The target was dihydroneopterin aldolase, a bacterial enzyme of folate synthesis. Its site was a largely helical surface of alanines and valines, bordered by arginines and aspartates.

Target sequence: MSAIELRGLSCRAKVGVPDRERRKRQRVVLDLTLSLDLAAAALSDDLKDSVDYGAVEVAVRRAVEAGEFKLLERLADAALDAALAVDGRIRGASVRAVKQPAVMPKTEAVVVHLSKSRQSRP

Starting nanobody, numbered sequentially rather than by an antibody scheme: QVQLVESGGGLVQPGGSLRLSCAASRSNIEDLIVGWYRQAPGKERESVASHVLEDVTNYADSVKGRFTISRDNAKNTVYLQMNSLKPEDTAVYYCTTYDFRGGRYSWGQGTQVTVSS

In silico complex, binder last:
Amino acid sequence: MSAIELRGLSCRAKVGVPDRERRKRQRVVLDLTLSLDLAAAALSDDLKDSVDYGAVEVAVRRAVEAGEFKLLERLADAALDAALAVDGRIRGASVRAVKQPAVMPKTEAVVVHLSKSRQSRP
Amino acid sequence: QVQLVESGGGLVQPGGSLRLSCAASRSNIEDLIVGWYRQAPGKERESVASHVLEDVTNYADSVKGRFTISRDNAKNTVYLQMNSLKPEDTAVYYCTTYDFRGGRYSWGQGTQVTVSS
């Protein structure tokens, strides 16, 4: 299965269960994988045969930064839905959303990993 | 909480054309990703077309060159122009939007398109 990866998308997001945690934006870093058939683009060298991953990056960043989320899982789901909304030729996507947890000083990061296929949601 | 209502479906002969409309209410579609999906009986739902910000459009390979998605922000309406219709295009067509603020999809109830001799 071919894929395009967008790695290290650094976003500033309102995320956290207590309202206070959402008043200031927190850094959340996303690694996004888009599953799709790349054979036609590899042969034609034509952008129309591939996914515009710049457009995907913009849509995902906007969803994460314009939204407000209690759970990192909800943020991750919103990011996946944004990516899938850009181009229906994306068969599925996965995301790793990484946040440093202020209340767990001995834990380097919390990572939420979600995957979604076209079958389960648009 | 955008509300979506599709119209314009019907029965058409192969080679014919239809224009689907999707009227949105309760929210403005201007800053949303909009799209069309379809589902044929016994088949999985598939994306047909998407219209992303700044007039970026994408199409399923099976409809490319025959279908055109557009939007009219002033009328808060999304369109799907379907030309050169084939029996394989027979399906229920759904309008969808993705709202960045909530990170959620909205779906219409669907409109039936039947392409048959």
């Amino acid at each position: 299965m071919s894929a395009i990866e967008l790695r290290g998308l650094s976003c500033r997001a309102k995320v956290g269960v207590p309202d206070r945690e959402r008043r200031k934006r927190q850094r959340v870093v996303l690694d996004l994988t888009l599953s799709l058939d790349l054979a036609a683009a590899a042969l034609s060298d034509d952008l129309k045969d591939s996914v515009d991953y710049g457009a995907v990056e913009v849509a995902v960043r906007r969803a994460v930064e314009a939204g407000e989320f209690k759970l990192l899982e909800r943020l991750a789901d919103a990011a996946l839905d944004a990516a899938l909304a850009v181009d229906g030729r994306i068969r599925g996507a996965s995301v790793r959303a990484v946040k440093q947890p202020a209340v767990m000083p001995k834990t380097e990061a919390v990572v939420v990993h979600l995957s979604k296929s076209r079958q389960s949601r648009p | 909480q955008v509300q979506l209502v599709e119209s314009g479906g019907g029965l058409v002969q192969p080679g014919g054309s239809l224009r689907l409309s999707c009227a949105a209410s309760r929210s403005n579609i201007e800053d949303l990703i909009v799209g069309w999906y379809r589902q044929a009986p016994g088949k999985e739902r598939e994306s047909v077309a998407s219209h992303v910000l700044e007039d970026v459009t994408n199409y399923a390979d099976s409809v490319k060159g025959r279908f055109t998605i557009s939007r009219d922000n002033a009328k808060n309406t999304v369109y799907l122009q379907m030309n050169s219709l084939k029996p394989e295009d027979t399906a229920v067509y759904y309008c969808t939007t993705y709202d960045f603020r909530g990170g959620r999809y909205s779906w219409g109830q669907g409109t039936q398109v039947t392409v048959s001799s």

Nothing was measured: every structure was computed, and every binding outcome inferred from those models. Each candidate was built on the best design so far, the incumbent, and compared with it.

## Candidate 1: positions 98 and 101

Leucine went in place of Tyr98 and glycine in place of Arg101, both in CDR3. Tyr98 had rested on target Ala63, Asp81, Ala82 and Ala85 and hydrogen-bonded to the Ala78 backbone; Arg101 only grazed the target. The pair was predicted to hurt binding and was dropped. Leu98 reached neither Ala63 nor Ala78, perhaps being too short, and binder Gly103 lost its backbone hydrogen bond to target Arg74.

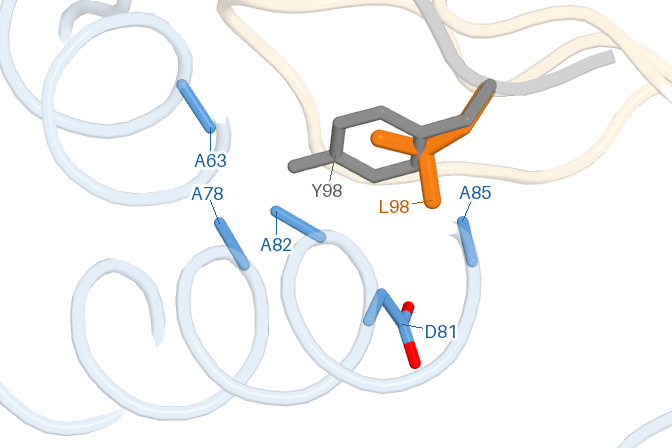
Leucine (orange) in place of Tyr98 (gray), with target Ala63, Ala78, Asp81, Ala82 and Ala85 (blue). Throughout, dashed lines are the polar contacts of just the one model drawn; the text counts only contacts that most of the models share.

## Candidate 2: positions 53 and 98

Phenylalanine went in place of both Leu53, which lay against target Arg62 from CDR2, and Tyr98, on its alanine patch. The modelling placed this candidate above the incumbent, which it replaced. Phe53 added target Val58 and Ala59, while Phe98 kept the tyrosine's packing without its hydrogen bond. Either ring could have helped on this nonpolar surface.

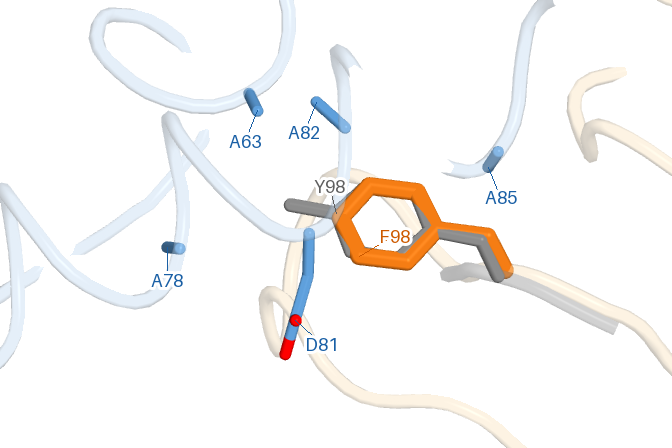
Phenylalanine in place of Tyr98, with target Ala63, Ala78, Asp81, Ala82 and Ala85.

## Candidate 3: positions 58 and 100

Valine went in place of Asn58 and leucine in place of Phe100. Asn58 had hydrogen-bonded to the target's Val86 backbone and touched Asp87; Phe100 covered target Ala59, Arg62 and Ala63. Together they were a large predicted loss, and neither was kept. Val58 could not make the hydrogen bond. Leu100 traded packing on Ala63 for a backbone hydrogen bond, and binder Phe98 also left Ala63, so both substitutions were suspect.

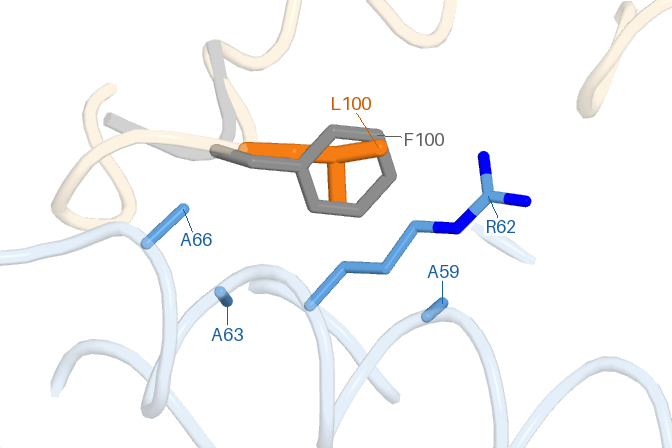
Leucine in place of Phe100, with target Ala59, Arg62, Ala63 and Ala66.

## Candidate 4: position 31

Isoleucine went in place of Asp31, a CDR1 residue just brushing target Arg62. The variant was expected to be less able to bind, and the incumbent stayed. Ile31 found no lasting contact, although binder Phe53 gained target Ala55. Removing a negative charge near the arginine may have been the cost.

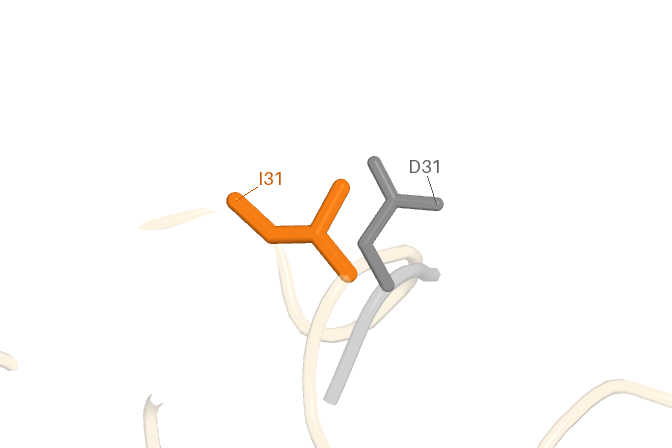
Isoleucine in place of Asp31, with no target residue near enough to draw.

## Candidate 5: positions 58 and 98

Aspartate went in place of Asn58, the partner of target Val86 and Asp87, and tryptophan in place of Phe98, on the alanine patch. Of the two designs, the incumbent was by far the better predicted binder. The variant could not be placed reliably. Aspartate cannot donate asparagine's hydrogen bond and might be repelled by Asp87, while tryptophan might be too bulky.

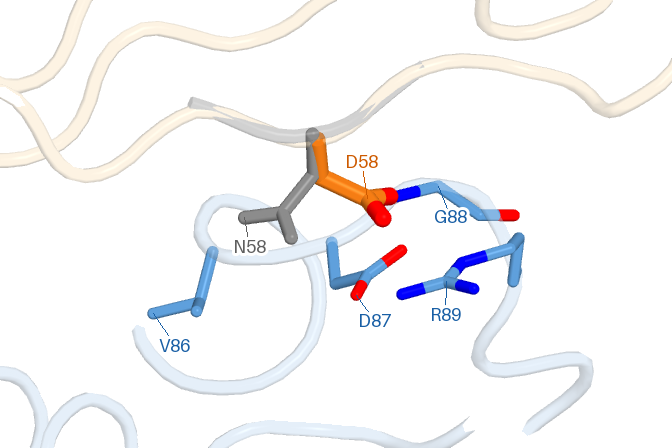
Aspartate in place of Asn58, laid onto the earlier design's pose, with target Val86, Asp87, Gly88 and Arg89.

## Candidate 6: position 102

Arginine went in place of Gly102, whose backbone had hydrogen-bonded to target Arg74. The substitution was predicted to help binding and was carried forward. Arg102 hardly met Arg74; elsewhere, binder Arg45 gained target Pro122 and binder Phe53 left target Arg62. These contacts did not explain the gain.

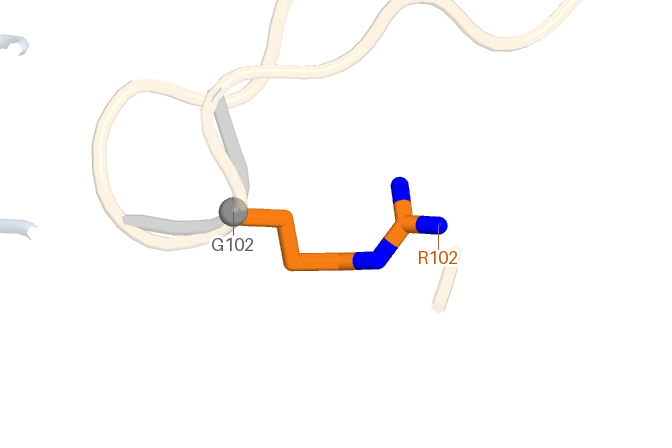
Arginine in place of Gly102, with no target residue near enough to draw.

## Candidate 7: positions 31 and 100

Tyrosine went in place of Asp31, by now salt-bridged to target Arg62, and aspartate in place of Phe100, which covered target Ala59, Arg62 and Ala63. The calculation put this candidate far below the incumbent. No dependable pose emerged. Losing the salt bridge, pressing a charge against alanines, or both could have been responsible.

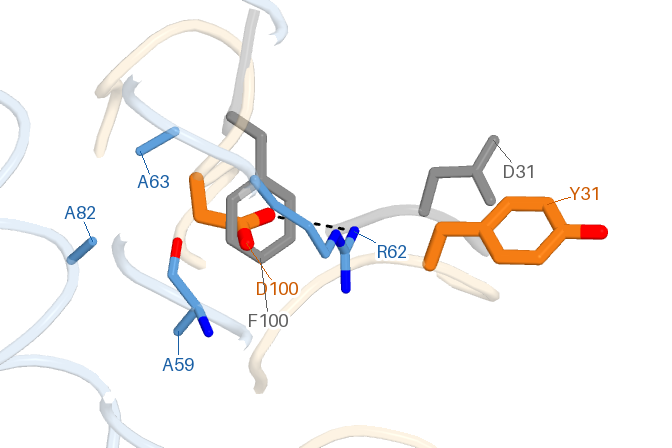
Aspartate in place of Phe100 and tyrosine in place of Asp31, with target Ala59, Arg62, Ala63 and Ala82.

## Candidate 8: positions 59 and 105

Phenylalanine went in place of both Tyr59 and Tyr105. Tyr59 had only skimmed target Arg89, whereas Tyr105 lay on target Asp81 and Ala85 and hydrogen-bonded to their backbones. The pair was a predicted gain, giving a new incumbent. Phe59 remained peripheral. Phe105 kept the packing and added target Arg121, while binder Trp107 left target Pro122. The ring apparently mattered more than its hydroxyl.

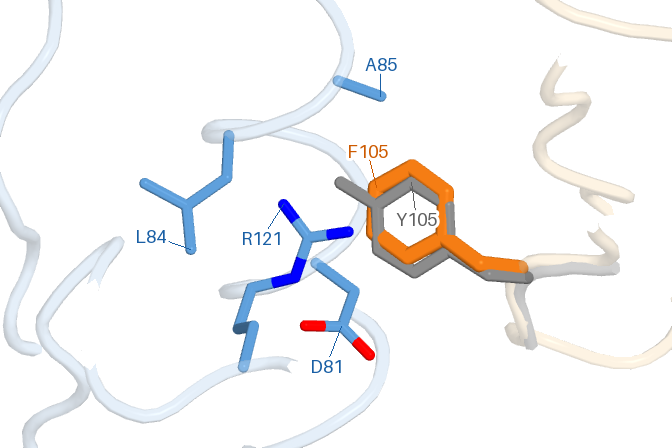
Phenylalanine in place of Tyr105, with target Asp81, Leu84, Ala85 and Arg121.

## Candidate 9: position 105

Glutamine went in place of Phe105, which lay across target Asp81, Ala85 and Arg121. The variant was expected to bind less well and was set aside. Gln105 hydrogen-bonded to Arg121 but gave up the packing, suggesting that a polar link could not replace a broad ring here.

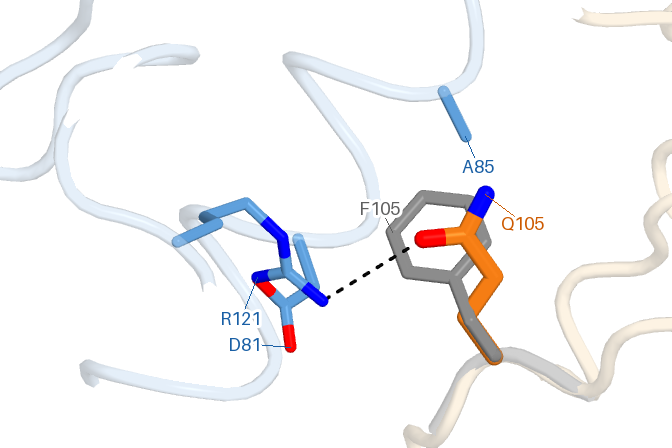
Glutamine in place of Phe105, with target Asp81, Ala85 and Arg121.

## Candidate 10: positions 53 and 98

Leucine returned in place of Phe53, which touched target Val58 and Ala59, and tyrosine in place of Phe98, on the alanine patch. Between variant and incumbent, the better predicted binder was the incumbent. Leu53 held only Val58. Tyr98 regained its hydrogen bond to target Ala78, but neither this nor new contacts elsewhere compensated. That supported the phenylalanine pair without separating its members.

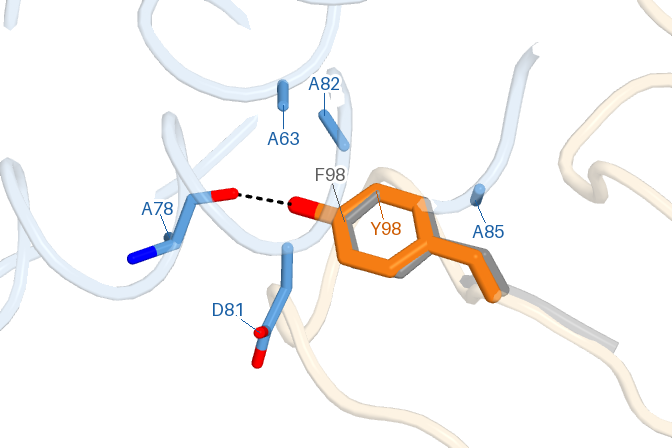
Tyrosine in place of Phe98, with target Ala63, Ala78, Asp81, Ala82 and Ala85.

## Candidate 11: position 103

Leucine went in place of Gly103, whose backbone hydrogen-bonded to target Arg74. This was predicted to hurt binding and was dropped. Leu103 reached target Ala63, Phe69 and Ala78, but the hydrogen bond vanished, binder Phe98 lost Ala63, and binder Arg104 lost Arg74. The added side chain probably displaced its neighbours.

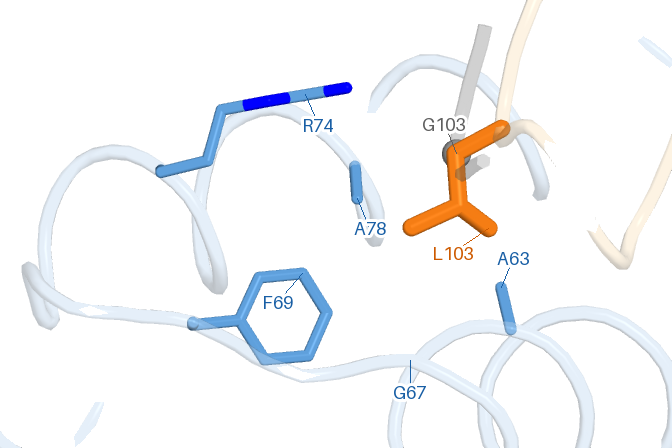
Leucine in place of Gly103, with target Ala63, Gly67, Phe69, Arg74 and Ala78.

## Candidate 12: positions 52 and 59

Alanine went in place of Val52, which touched target Val86, and tyrosine in place of Phe59, at the fringe by target Arg89. The modelling placed this candidate about level with the incumbent, which stayed. Ala52 lost Val86, perhaps offset by binder Phe53 and Val56 reaching target Ala55. Tyr59 remained marginal, hinting that position 105 had driven candidate 8's gain.

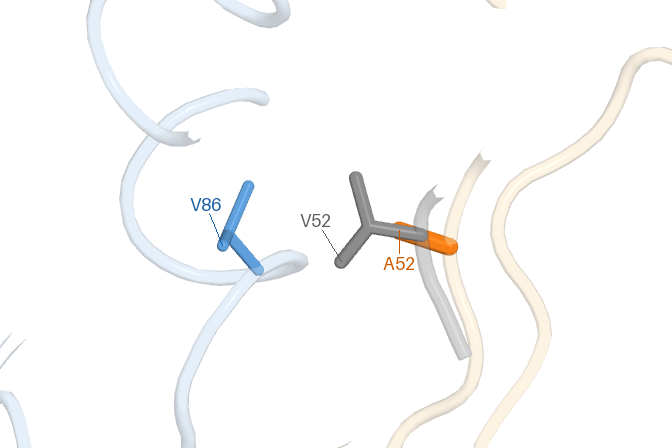
Alanine in place of Val52, with target Val86.

## Candidate 13: positions 50 and 103

Glycine went in place of Ser50 and asparagine in place of Gly103. Ser50 had hydrogen-bonded to the target's Val86 backbone, and Gly103 to target Arg74. The pair was a large predicted loss and was discarded. Both bonds disappeared; Asn103 touched target Ala78, binder Arg104 left Arg74, and binder Asp61 came near the like-charged target Asp49. Either substitution might have loosened the interface.

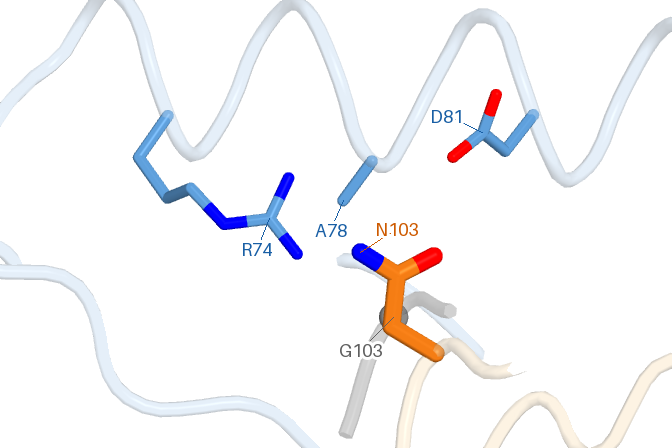
Asparagine in place of Gly103, with target Arg74, Ala78 and Asp81.

## Candidate 14: positions 58 and 98

Valine went in place of Asn58, hydrogen-bonded to target Val86, and tyrosine in place of Phe98, on the alanine patch. The variant was expected to be far less able to bind and was not kept. Its pose was uncertain. Tyr98 had sat well enough in earlier models, so suspicion fell on losing Asn58, although that was never tested alone.

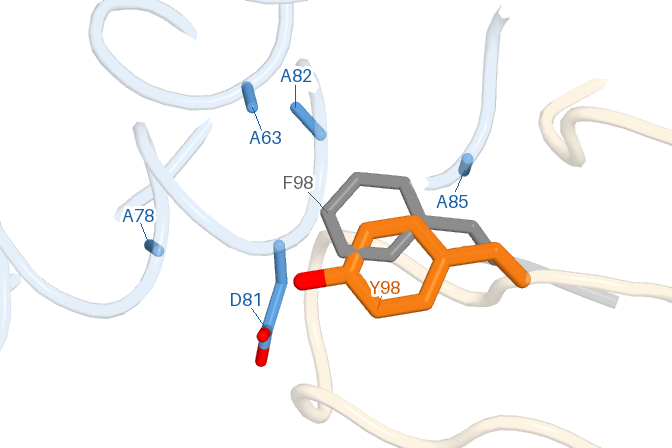
Tyrosine in place of Phe98, with target Ala63, Ala78, Asp81, Ala82 and Ala85.

## Candidate 15: positions 98 and 101

Tryptophan went in place of Phe98, on the alanine patch, and valine in place of Arg101, which grazed target Ala66 and Gly67. Of the two designs, the predictions strongly preferred the incumbent. Trp98 missed target Ala63 despite its size, Val101 made no stable contact, and binder Ser47 left target Gly88. The larger ring may have fitted poorly, though losing Arg101 could also have counted.

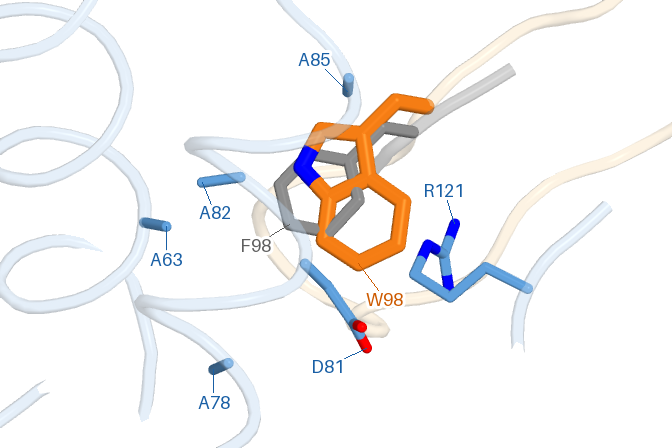
Tryptophan in place of Phe98, with target Ala63, Ala78, Asp81, Ala82, Ala85 and Arg121.

## Candidate 16: position 103

Arginine went in place of Gly103, the backbone partner of target Arg74. It was predicted to hurt binding greatly and was dropped. No trustworthy pose remained. As with leucine and asparagine, there was probably too little room, and repulsion from Arg74 may have added to the penalty.

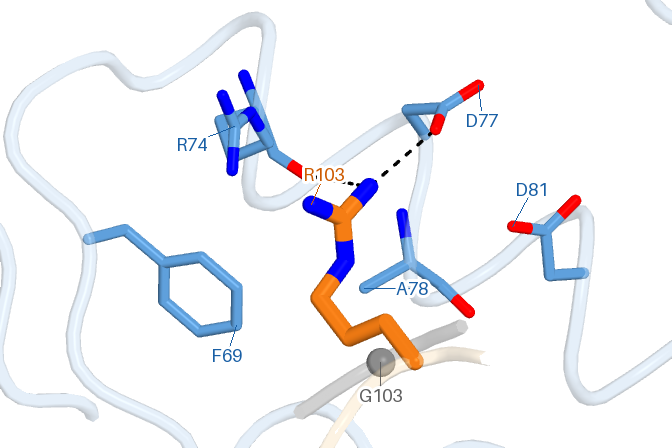
Arginine in place of Gly103, with target Phe69, Arg74, Asp77, Ala78 and Asp81.

## What the target favored

The best design was candidate 8, carrying Phe53, Phe59, Phe98, Arg102 and Phe105. It had a confidently modelled interface and was predicted to bind far better than the start.

Final sequence: QVQLVESGGGLVQPGGSLRLSCAASRSNIEDLIVGWYRQAPGKERESVASHVFEDVTNFADSVKGRFTISRDNAKNTVYLQMNSLKPEDTAVYYCTTFDFRRGRFSWGQGTQVTVSS

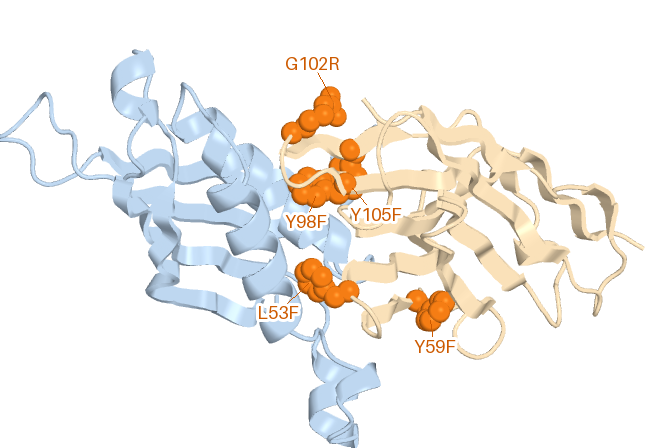
The final complex, with the target pale blue, the binder pale orange and the side chains differing from the start as orange spheres.

The predictions favored phenylalanines over the target's alanine-rich helices: binder position 53 on Val58 and Ala59, 98 on Ala63, Ala82 and Ala85, 100 on Ala59, Arg62 and Ala63, and 105 on Asp81, Ala85 and Arg121. Around these they favored binder Ser50 and Asn58 hydrogen-bonding to the target's Val86 backbone, binder Asp31 pairing with target Arg62, and glycine at 103, letting the backbone meet target Arg74. Arg102 was preferred for unclear reasons, while positions 52 and 59 seemed tolerant.

They disfavored side chains at 103, glutamine at 105 and isoleucine at 31. On the weaker evidence of paired substitutions, they also argued against leucine or tryptophan at 98, leucine or aspartate at 100, and giving up Ser50 or Asn58.